Student: A lone tryptophan sits on a strand beside an otherwise helical site on this target, a bacterial RelE/StbE family addiction module toxin.

The target sequence: MNVFWTPTALDDLERIIDYIAERNLVAAIELHDLIQEKTDLLSHSSLMGRSGLVKGTRELVVHPYYVVVYDVANTVRVLRILHTSQQWSH

The starting nanobody: EVQLVESGGGLVQPGGSLTLSCAASGFTFRNFFMAWYRQAPGKKRELVAGVNLRSKGYYMDSVKGRFTISRDNAKNSVYLQMNSLRAEDTAVYYCAALLFVSSAKKYWGQGTLVTVSS

How do they meet?

Tutor: Every structure and binding outcome here is a computational prediction, with no assay behind it. Numbering is sequential along each chain, not by an antibody scheme. The binder's Phe33 in CDR1 and framework residues Leu47 and Met60 cover a hydrophobic patch around target Leu25, Val26 and Ile29. CDR2 faces the target's acidic Glu14, Asp18 and Glu22, while CDR3 lies by its His32, Asp33 and Gln36. This is our initial working design.

Student: Is binding impaired by N52H in CDR2?

Tutor: Yes, it's predicted to be impaired. The binder's Asn52 rests against target Asp18 and hydrogen-bonds to it. With histidine, no reliable pose emerges; perhaps the ring cannot fit where the small amide does.

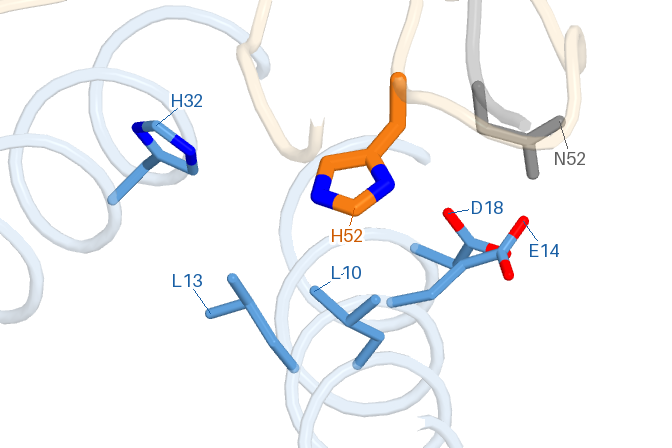
N52H, with the old side chain gray, the new one orange, and target residues including Glu14 and Asp18 blue. Here and below, any dashes link polar atoms that lie close in one sampled model; the text follows the consensus of the predictions, so the two can differ.

Student: Would Y58R, also in CDR2, make the binder better?

Tutor: Probably not; it looks worse. The binder's Tyr58 lies across target Ala21, Glu22 and Leu25. Arginine might seem suited to the nearby acids, but this design cannot be placed with confidence, so its contacts are unknown.

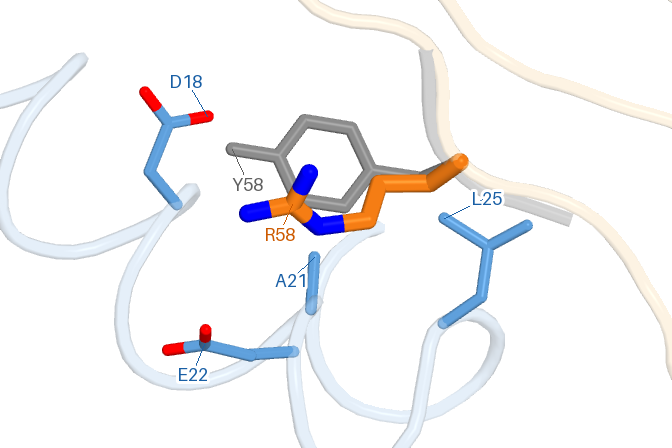
Y58R beside target Asp18, Ala21, Glu22 and Leu25.

Student: Sort Y58K into one of three bins: stronger binder, weaker binder, or no change.

Tutor: Weaker binder, by prediction, and again the pose is uncertain. A long, positively charged side chain may be a poor cover for target Ala21 and Leu25.

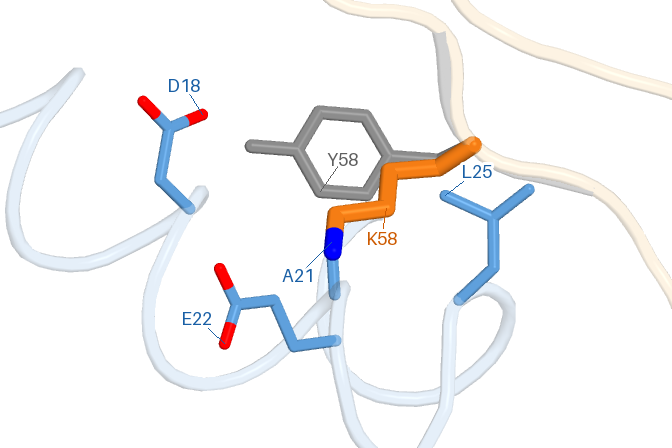
Y58K laid onto the earlier pose, near target Ala21, Glu22 and Leu25.

Student: I'm curious whether Y58N leaves the target bound more firmly than the working design does.

Tutor: No, about as firmly in the model. Asparagine keeps the contacts with target Ala21 and Leu25, and the binder's Lys56 now leans on target Glu22, possibly compensating for the ring. The starting sequence remains the working design.

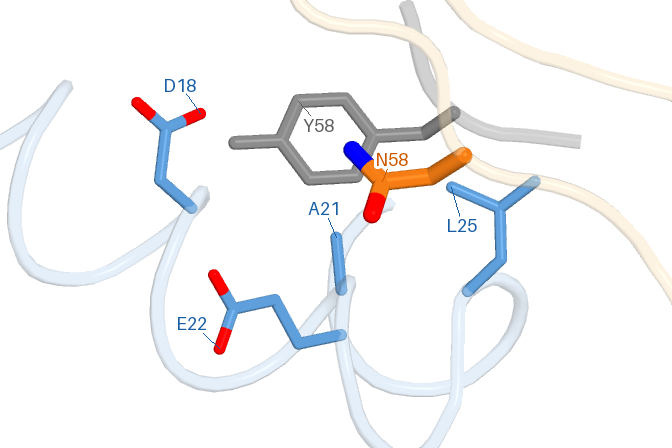
Y58N with target Asp18, Ala21, Glu22 and Leu25.

Student: Is binding impaired by L99Y in CDR3?

Tutor: No, predicted binding is preserved. Leucine only grazes target Gln36, while tyrosine makes a backbone hydrogen bond to target His32. That exchange brings no clear advantage, so leucine stays.

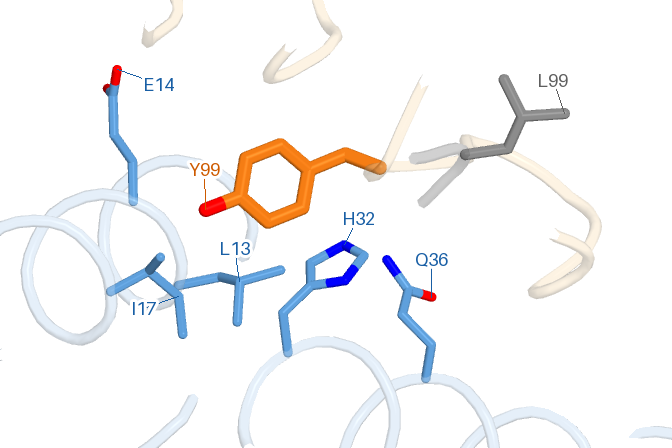
L99Y near target Ile17, His32 and Gln36.

Student: Would S102Y+S103K, further along CDR3, make the binder better?

Tutor: Probably not; it looks unchanged. Both serines merely brush target Asp40. The lysine does no more, and the tyrosine finds no lasting contact, so neither is kept.

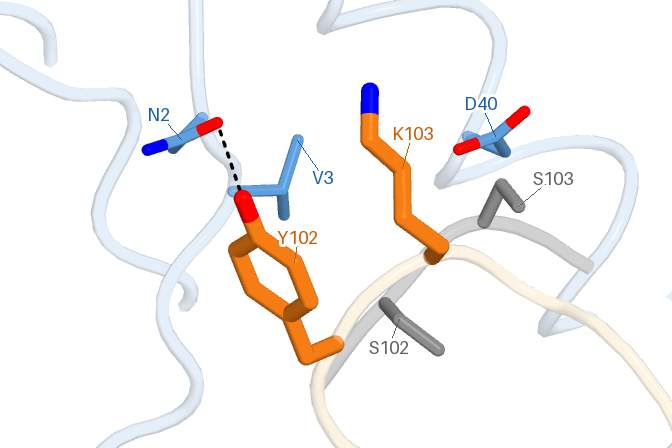
S102Y+S103K with target Asn2, Val3 and Asp40.

Student: Which bin takes F100W+S102G in CDR3: stronger, weaker or no change?

Tutor: Stronger, as modelled. The binder's Phe100 hardly reaches target His32 and Gln36, whereas tryptophan settles against target Leu10 and Gln36. Glycine, like serine, only skims target Asp40. The larger ring may bury more surface, and glycine may let the loop bend, but their effects aren't separated. Both enter the working design.

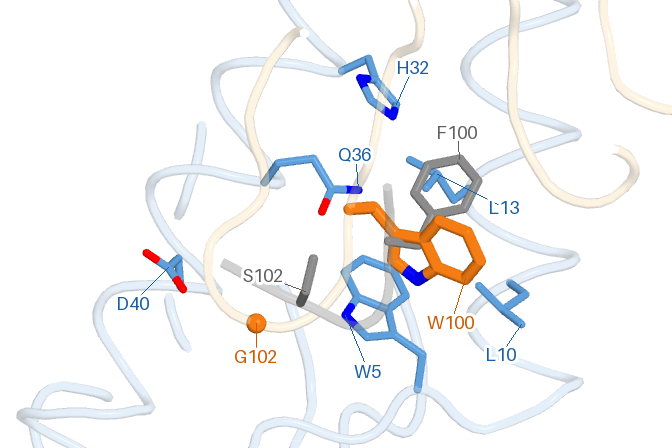
F100W+S102G among target Leu10, His32, Gln36 and Asp40.

Student: Does Y58F leave the target bound more firmly than this new working design does?

Tutor: Yes, more firmly, the prediction says. Removing the hydroxyl costs a hydrogen bond that tyrosine now makes to target Asp18, but phenylalanine lies against that residue as well as target Ala21, Glu22 and Leu25. The binder's Arg54 also gains packing against target Glu14. Perhaps the hydrogen bond doesn't repay the cost of stripping water from the hydroxyl. Y58F is carried forward.

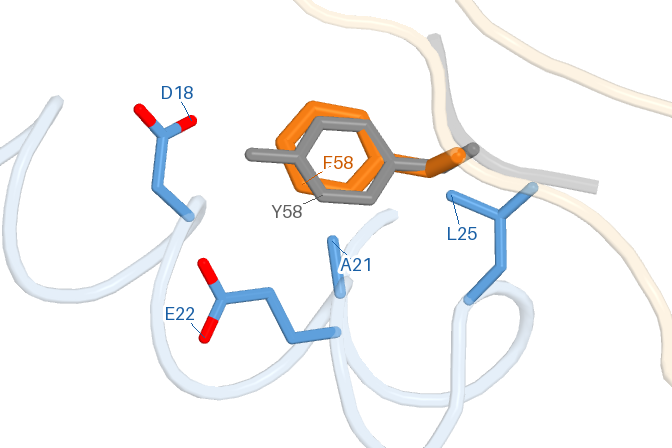
Y58F beside target Asp18, Ala21, Glu22 and Leu25.

Student: Is binding impaired by S103P in CDR3?

Tutor: Not at all; it's predicted to be enhanced. Serine grazes target Gln36, and proline only grazes that and Asp40. Elsewhere, binder Arg54 gains a salt bridge to target Asp11, binder Leu99 replaces Trp100 in making a backbone hydrogen bond to target Gln36, and binder Leu98 eases off target Ile29. Proline restricts the backbone, so it may act by shaping the loop. It joins the working design.

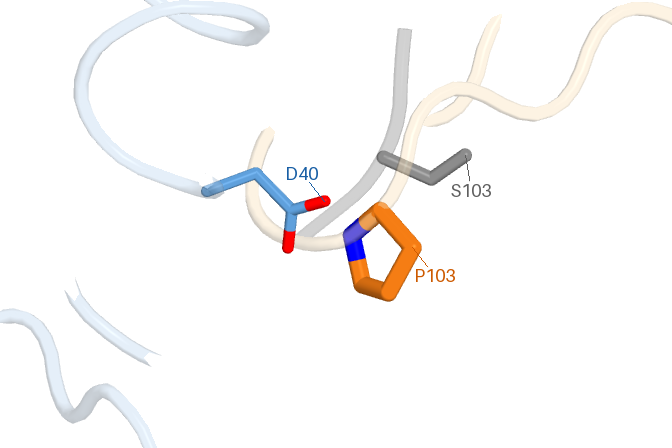
S103P near target Asp40.

Student: Would F58N make the binder better?

Tutor: Probably not; it looks far worse. The ring spanning target Asp18 to Leu25 is gone, and no dependable pose remains. Asparagine is tolerated here in the starting sequence, so the working design may rely more on the ring. A neutral result needn't transfer between backgrounds.

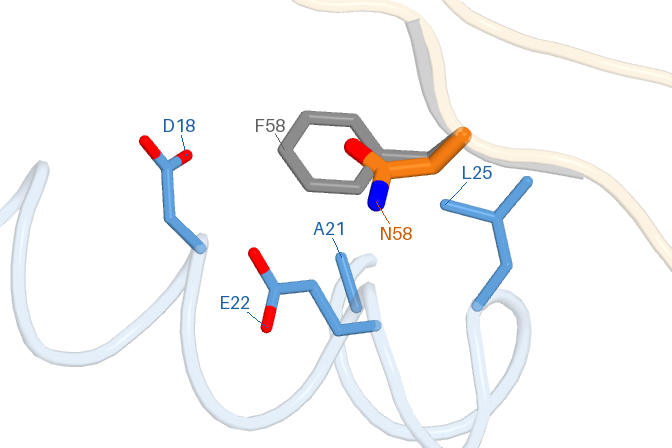
F58N laid onto the earlier pose, by target Asp18, Ala21 and Leu25.

Student: Sort W100F+V101G in CDR3: stronger, weaker or no change?

Tutor: Weaker, by prediction. The binder's Trp100 now nestles against target Leu13, Ile17 and His32, with a backbone hydrogen bond to the histidine, and its Val101 covers target Trp5 and Leu10. Phenylalanine keeps similar packing but lacks that bond, while glycine trades valine's hydrophobic contacts for a backbone bond to target Gln36. Either loss could matter, despite added packing by binder Met60 and Leu98.

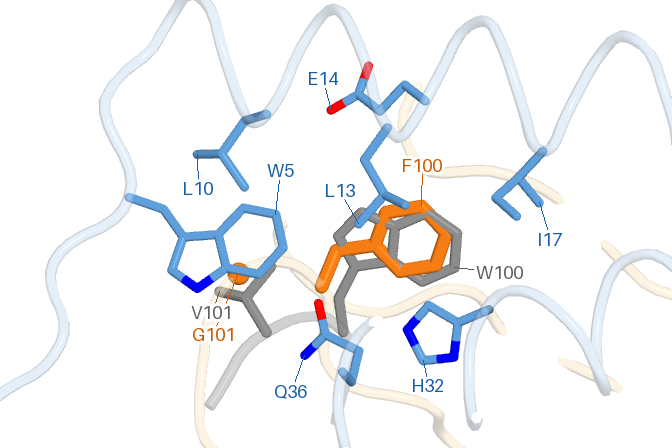
W100F+V101G among target Trp5, Leu10, Leu13, Ile17 and His32.

Student: I wonder whether F58E holds the target more firmly than the working design does.

Tutor: No, far less firmly in the model. The pose shifts, with glutamate against target Asn24 and Leu25, bonding to the latter's backbone. Binder Tyr37 gains a hydrogen bond to target Asp33, but binder Asn52 and Arg54 lose their links to target Asp18 and Asp11. The acidic helix plausibly repels the new charge.

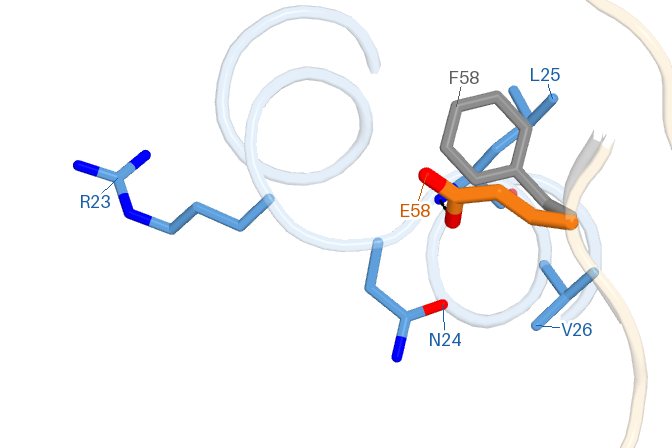
F58E with the old binder laid onto the new pose, near target Asn24 and Leu25.

Student: Is binding impaired by F58S?

Tutor: Yes, predicted binding is severely impaired. The binder adopts a different pose, where serine touches target Asn24 and Val26 and hydrogen-bonds to the target backbone at Leu25 and Val26. Those bonds apparently cannot replace the ring's broad contact.

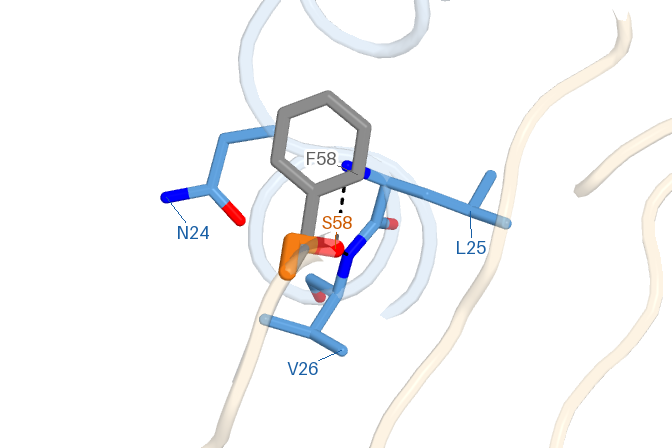
F58S with the old binder laid onto the new pose, near target Asn24, Leu25 and Val26.

Student: Would L98I+V101Y in CDR3 improve the binder?

Tutor: Probably not; it looks much worse. Isoleucine, like leucine, makes only glancing contact around target Ile29 and Asp33. Tyrosine keeps valine's contact with target Leu10 but loses target Trp5. That loss is a suspect, though isoleucine's branching could also disturb the loop.

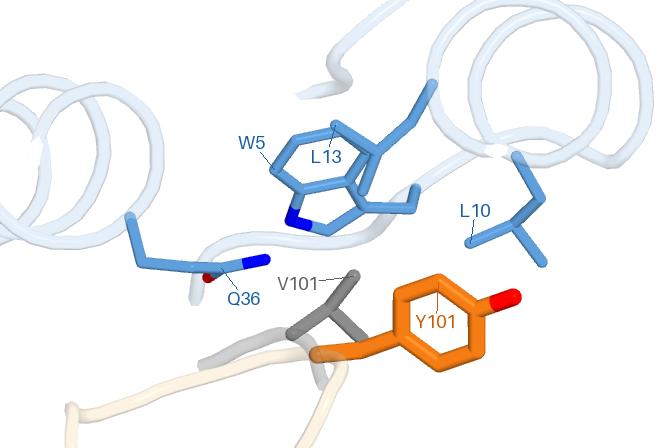
V101Y with target Trp5, Leu10, Leu13 and Gln36.

Student: Where does W100R belong: stronger, weaker or no change?

Tutor: Far weaker, as computed. Arginine leaves tryptophan's place on target Leu13, Ile17 and His32 for contacts with target Leu10 and Gln36. Binder Val101 loses target Leu10, and binder Leu99 loses its backbone bond. This largely nonpolar surface seems to prefer a broad ring to a charged chain.

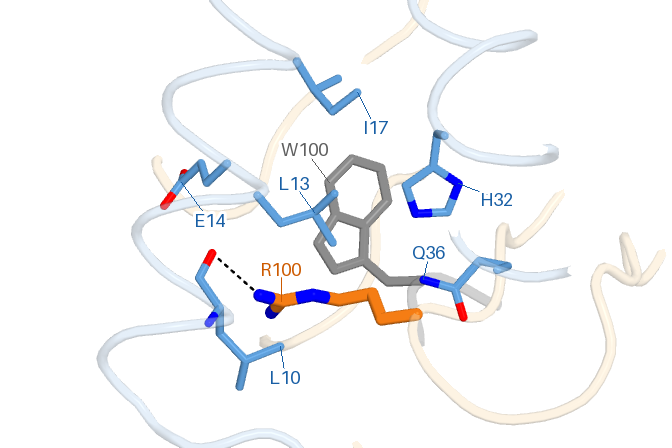
W100R among target Leu10, Leu13, Ile17, His32 and Gln36.

Student: Is the target bound more firmly with R54T+G102D, in CDR2 and CDR3?

Tutor: No, much less firmly, by prediction. Threonine gives up arginine's salt bridges to target Asp11 and Glu14, and aspartate gives up glycine's backbone bond to target Gln36. Neither finds a stable partner. Both make the binder more negative against an acidic site, so either could be responsible.

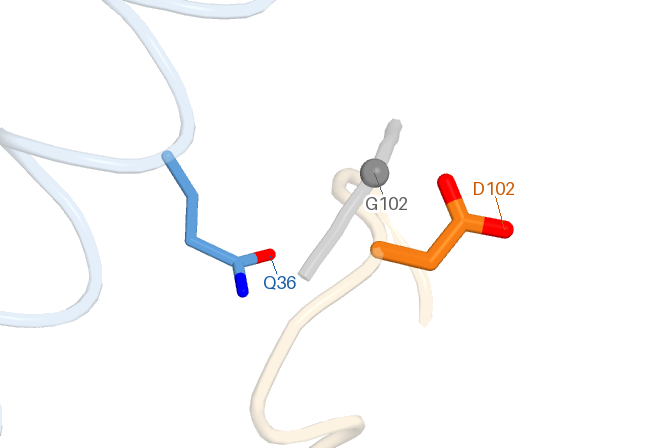
G102D beside target Gln36.

Student: Is binding impaired by A104T in CDR3?

Tutor: No, it's expected to be preserved. Alanine scarcely meets target Gln36, and threonine has no persistent contact. Binder Leu99 loses its backbone bond to that glutamine, suggesting this bond alone is dispensable. The working design keeps alanine.

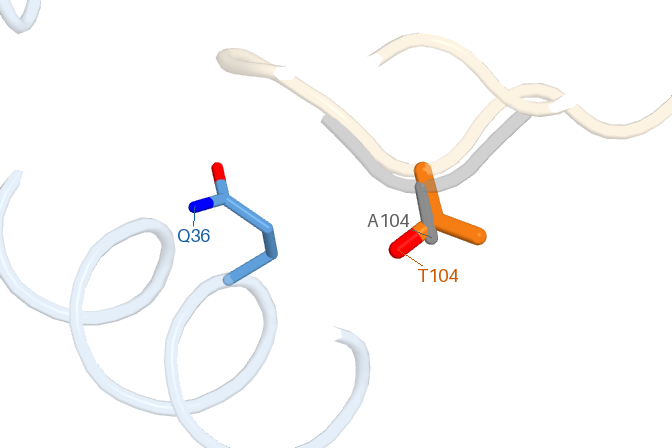
A104T beside target Gln36.

Student: Would G102N make the binder better?

Tutor: Probably not; it looks far worse. Asparagine retains the backbone bond to target Gln36, adds a hydrogen bond to target Thr39 and rests on target Asp40. Elsewhere the changes are mixed, with losses including binder Leu47's packing against target Ile29. The contacts don't readily explain so large a drop. The starting loop tolerates serine or tyrosine here, but with proline next door it may need glycine's flexibility.

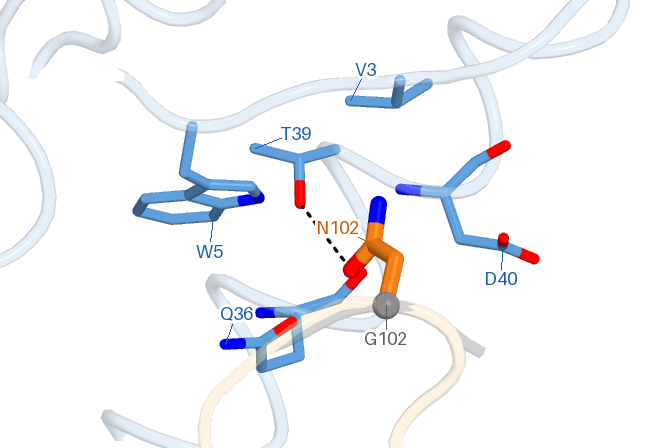
G102N near target Gln36, Thr39 and Asp40.

Student: Sort K56A+W100Y, in CDR2 and CDR3: stronger, weaker or no change?

Tutor: Weaker, in the prediction. Alanine removes lysine's salt bridge to target Glu22. Tyrosine keeps target Leu13 and His32 and adds contacts with target Glu14 and Gln36, but loses target Ile17. The cost could come from either mutation.

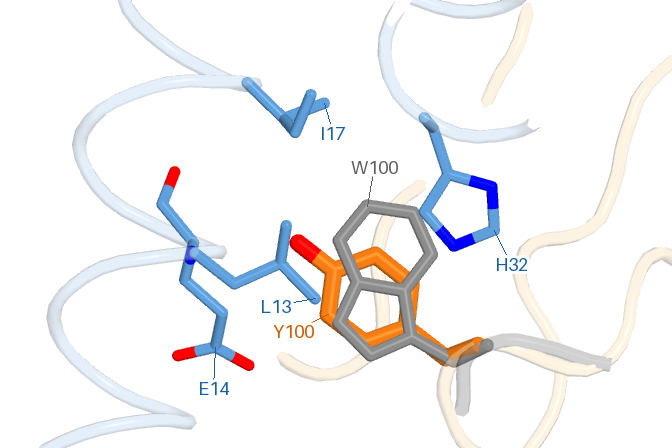
W100Y among target Leu13, Glu14, Ile17 and His32.

Student: Which design ranks best overall?

Tutor: The one carrying Y58F+F100W+S102G+S103P. It is predicted to bind far better than the start, and its interface is modelled with confidence.

Its sequence: EVQLVESGGGLVQPGGSLTLSCAASGFTFRNFFMAWYRQAPGKKRELVAGVNLRSKGFYMDSVKGRFTISRDNAKNSVYLQMNSLRAEDTAVYYCAALLWVGPAKKYWGQGTLVTVSS

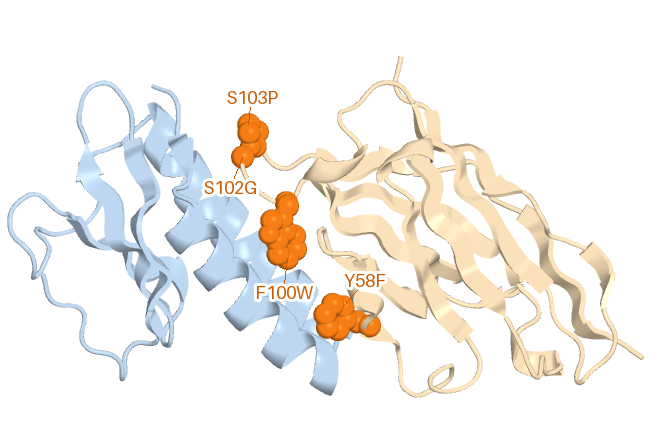
The whole complex, target pale blue and binder pale orange, with Y58F+F100W+S102G+S103P as orange spheres.

Student: What does this target want from a binder?

Tutor: Along the acidic helix, the predictions favor positive charges and a small amide: binder Arg54 for target Asp11 and Glu14, binder Lys56 for target Glu22, and binder Asn52 for target Asp18. The evidence for the two charges comes from paired mutations.

They also favor hydrophobic cover. Binder Phe58 suits target Ala21 and Leu25, while binder Phe33, Leu47 and Met60 shield the patch extending to target Ile29. In CDR3, Trp100 suits target Leu13, Ile17 and His32, and compact Val101, likewise changed only in pairs, meets target Trp5 and Leu10. The binder's Gly102 and Pro103 probably shape that loop.

In this arrangement, the predictions argue against charged or small polar residues at binder position 58, histidine at 52, arginine at 100 and replacing glycine at 102, even when the replacement offers extra hydrogen bonds.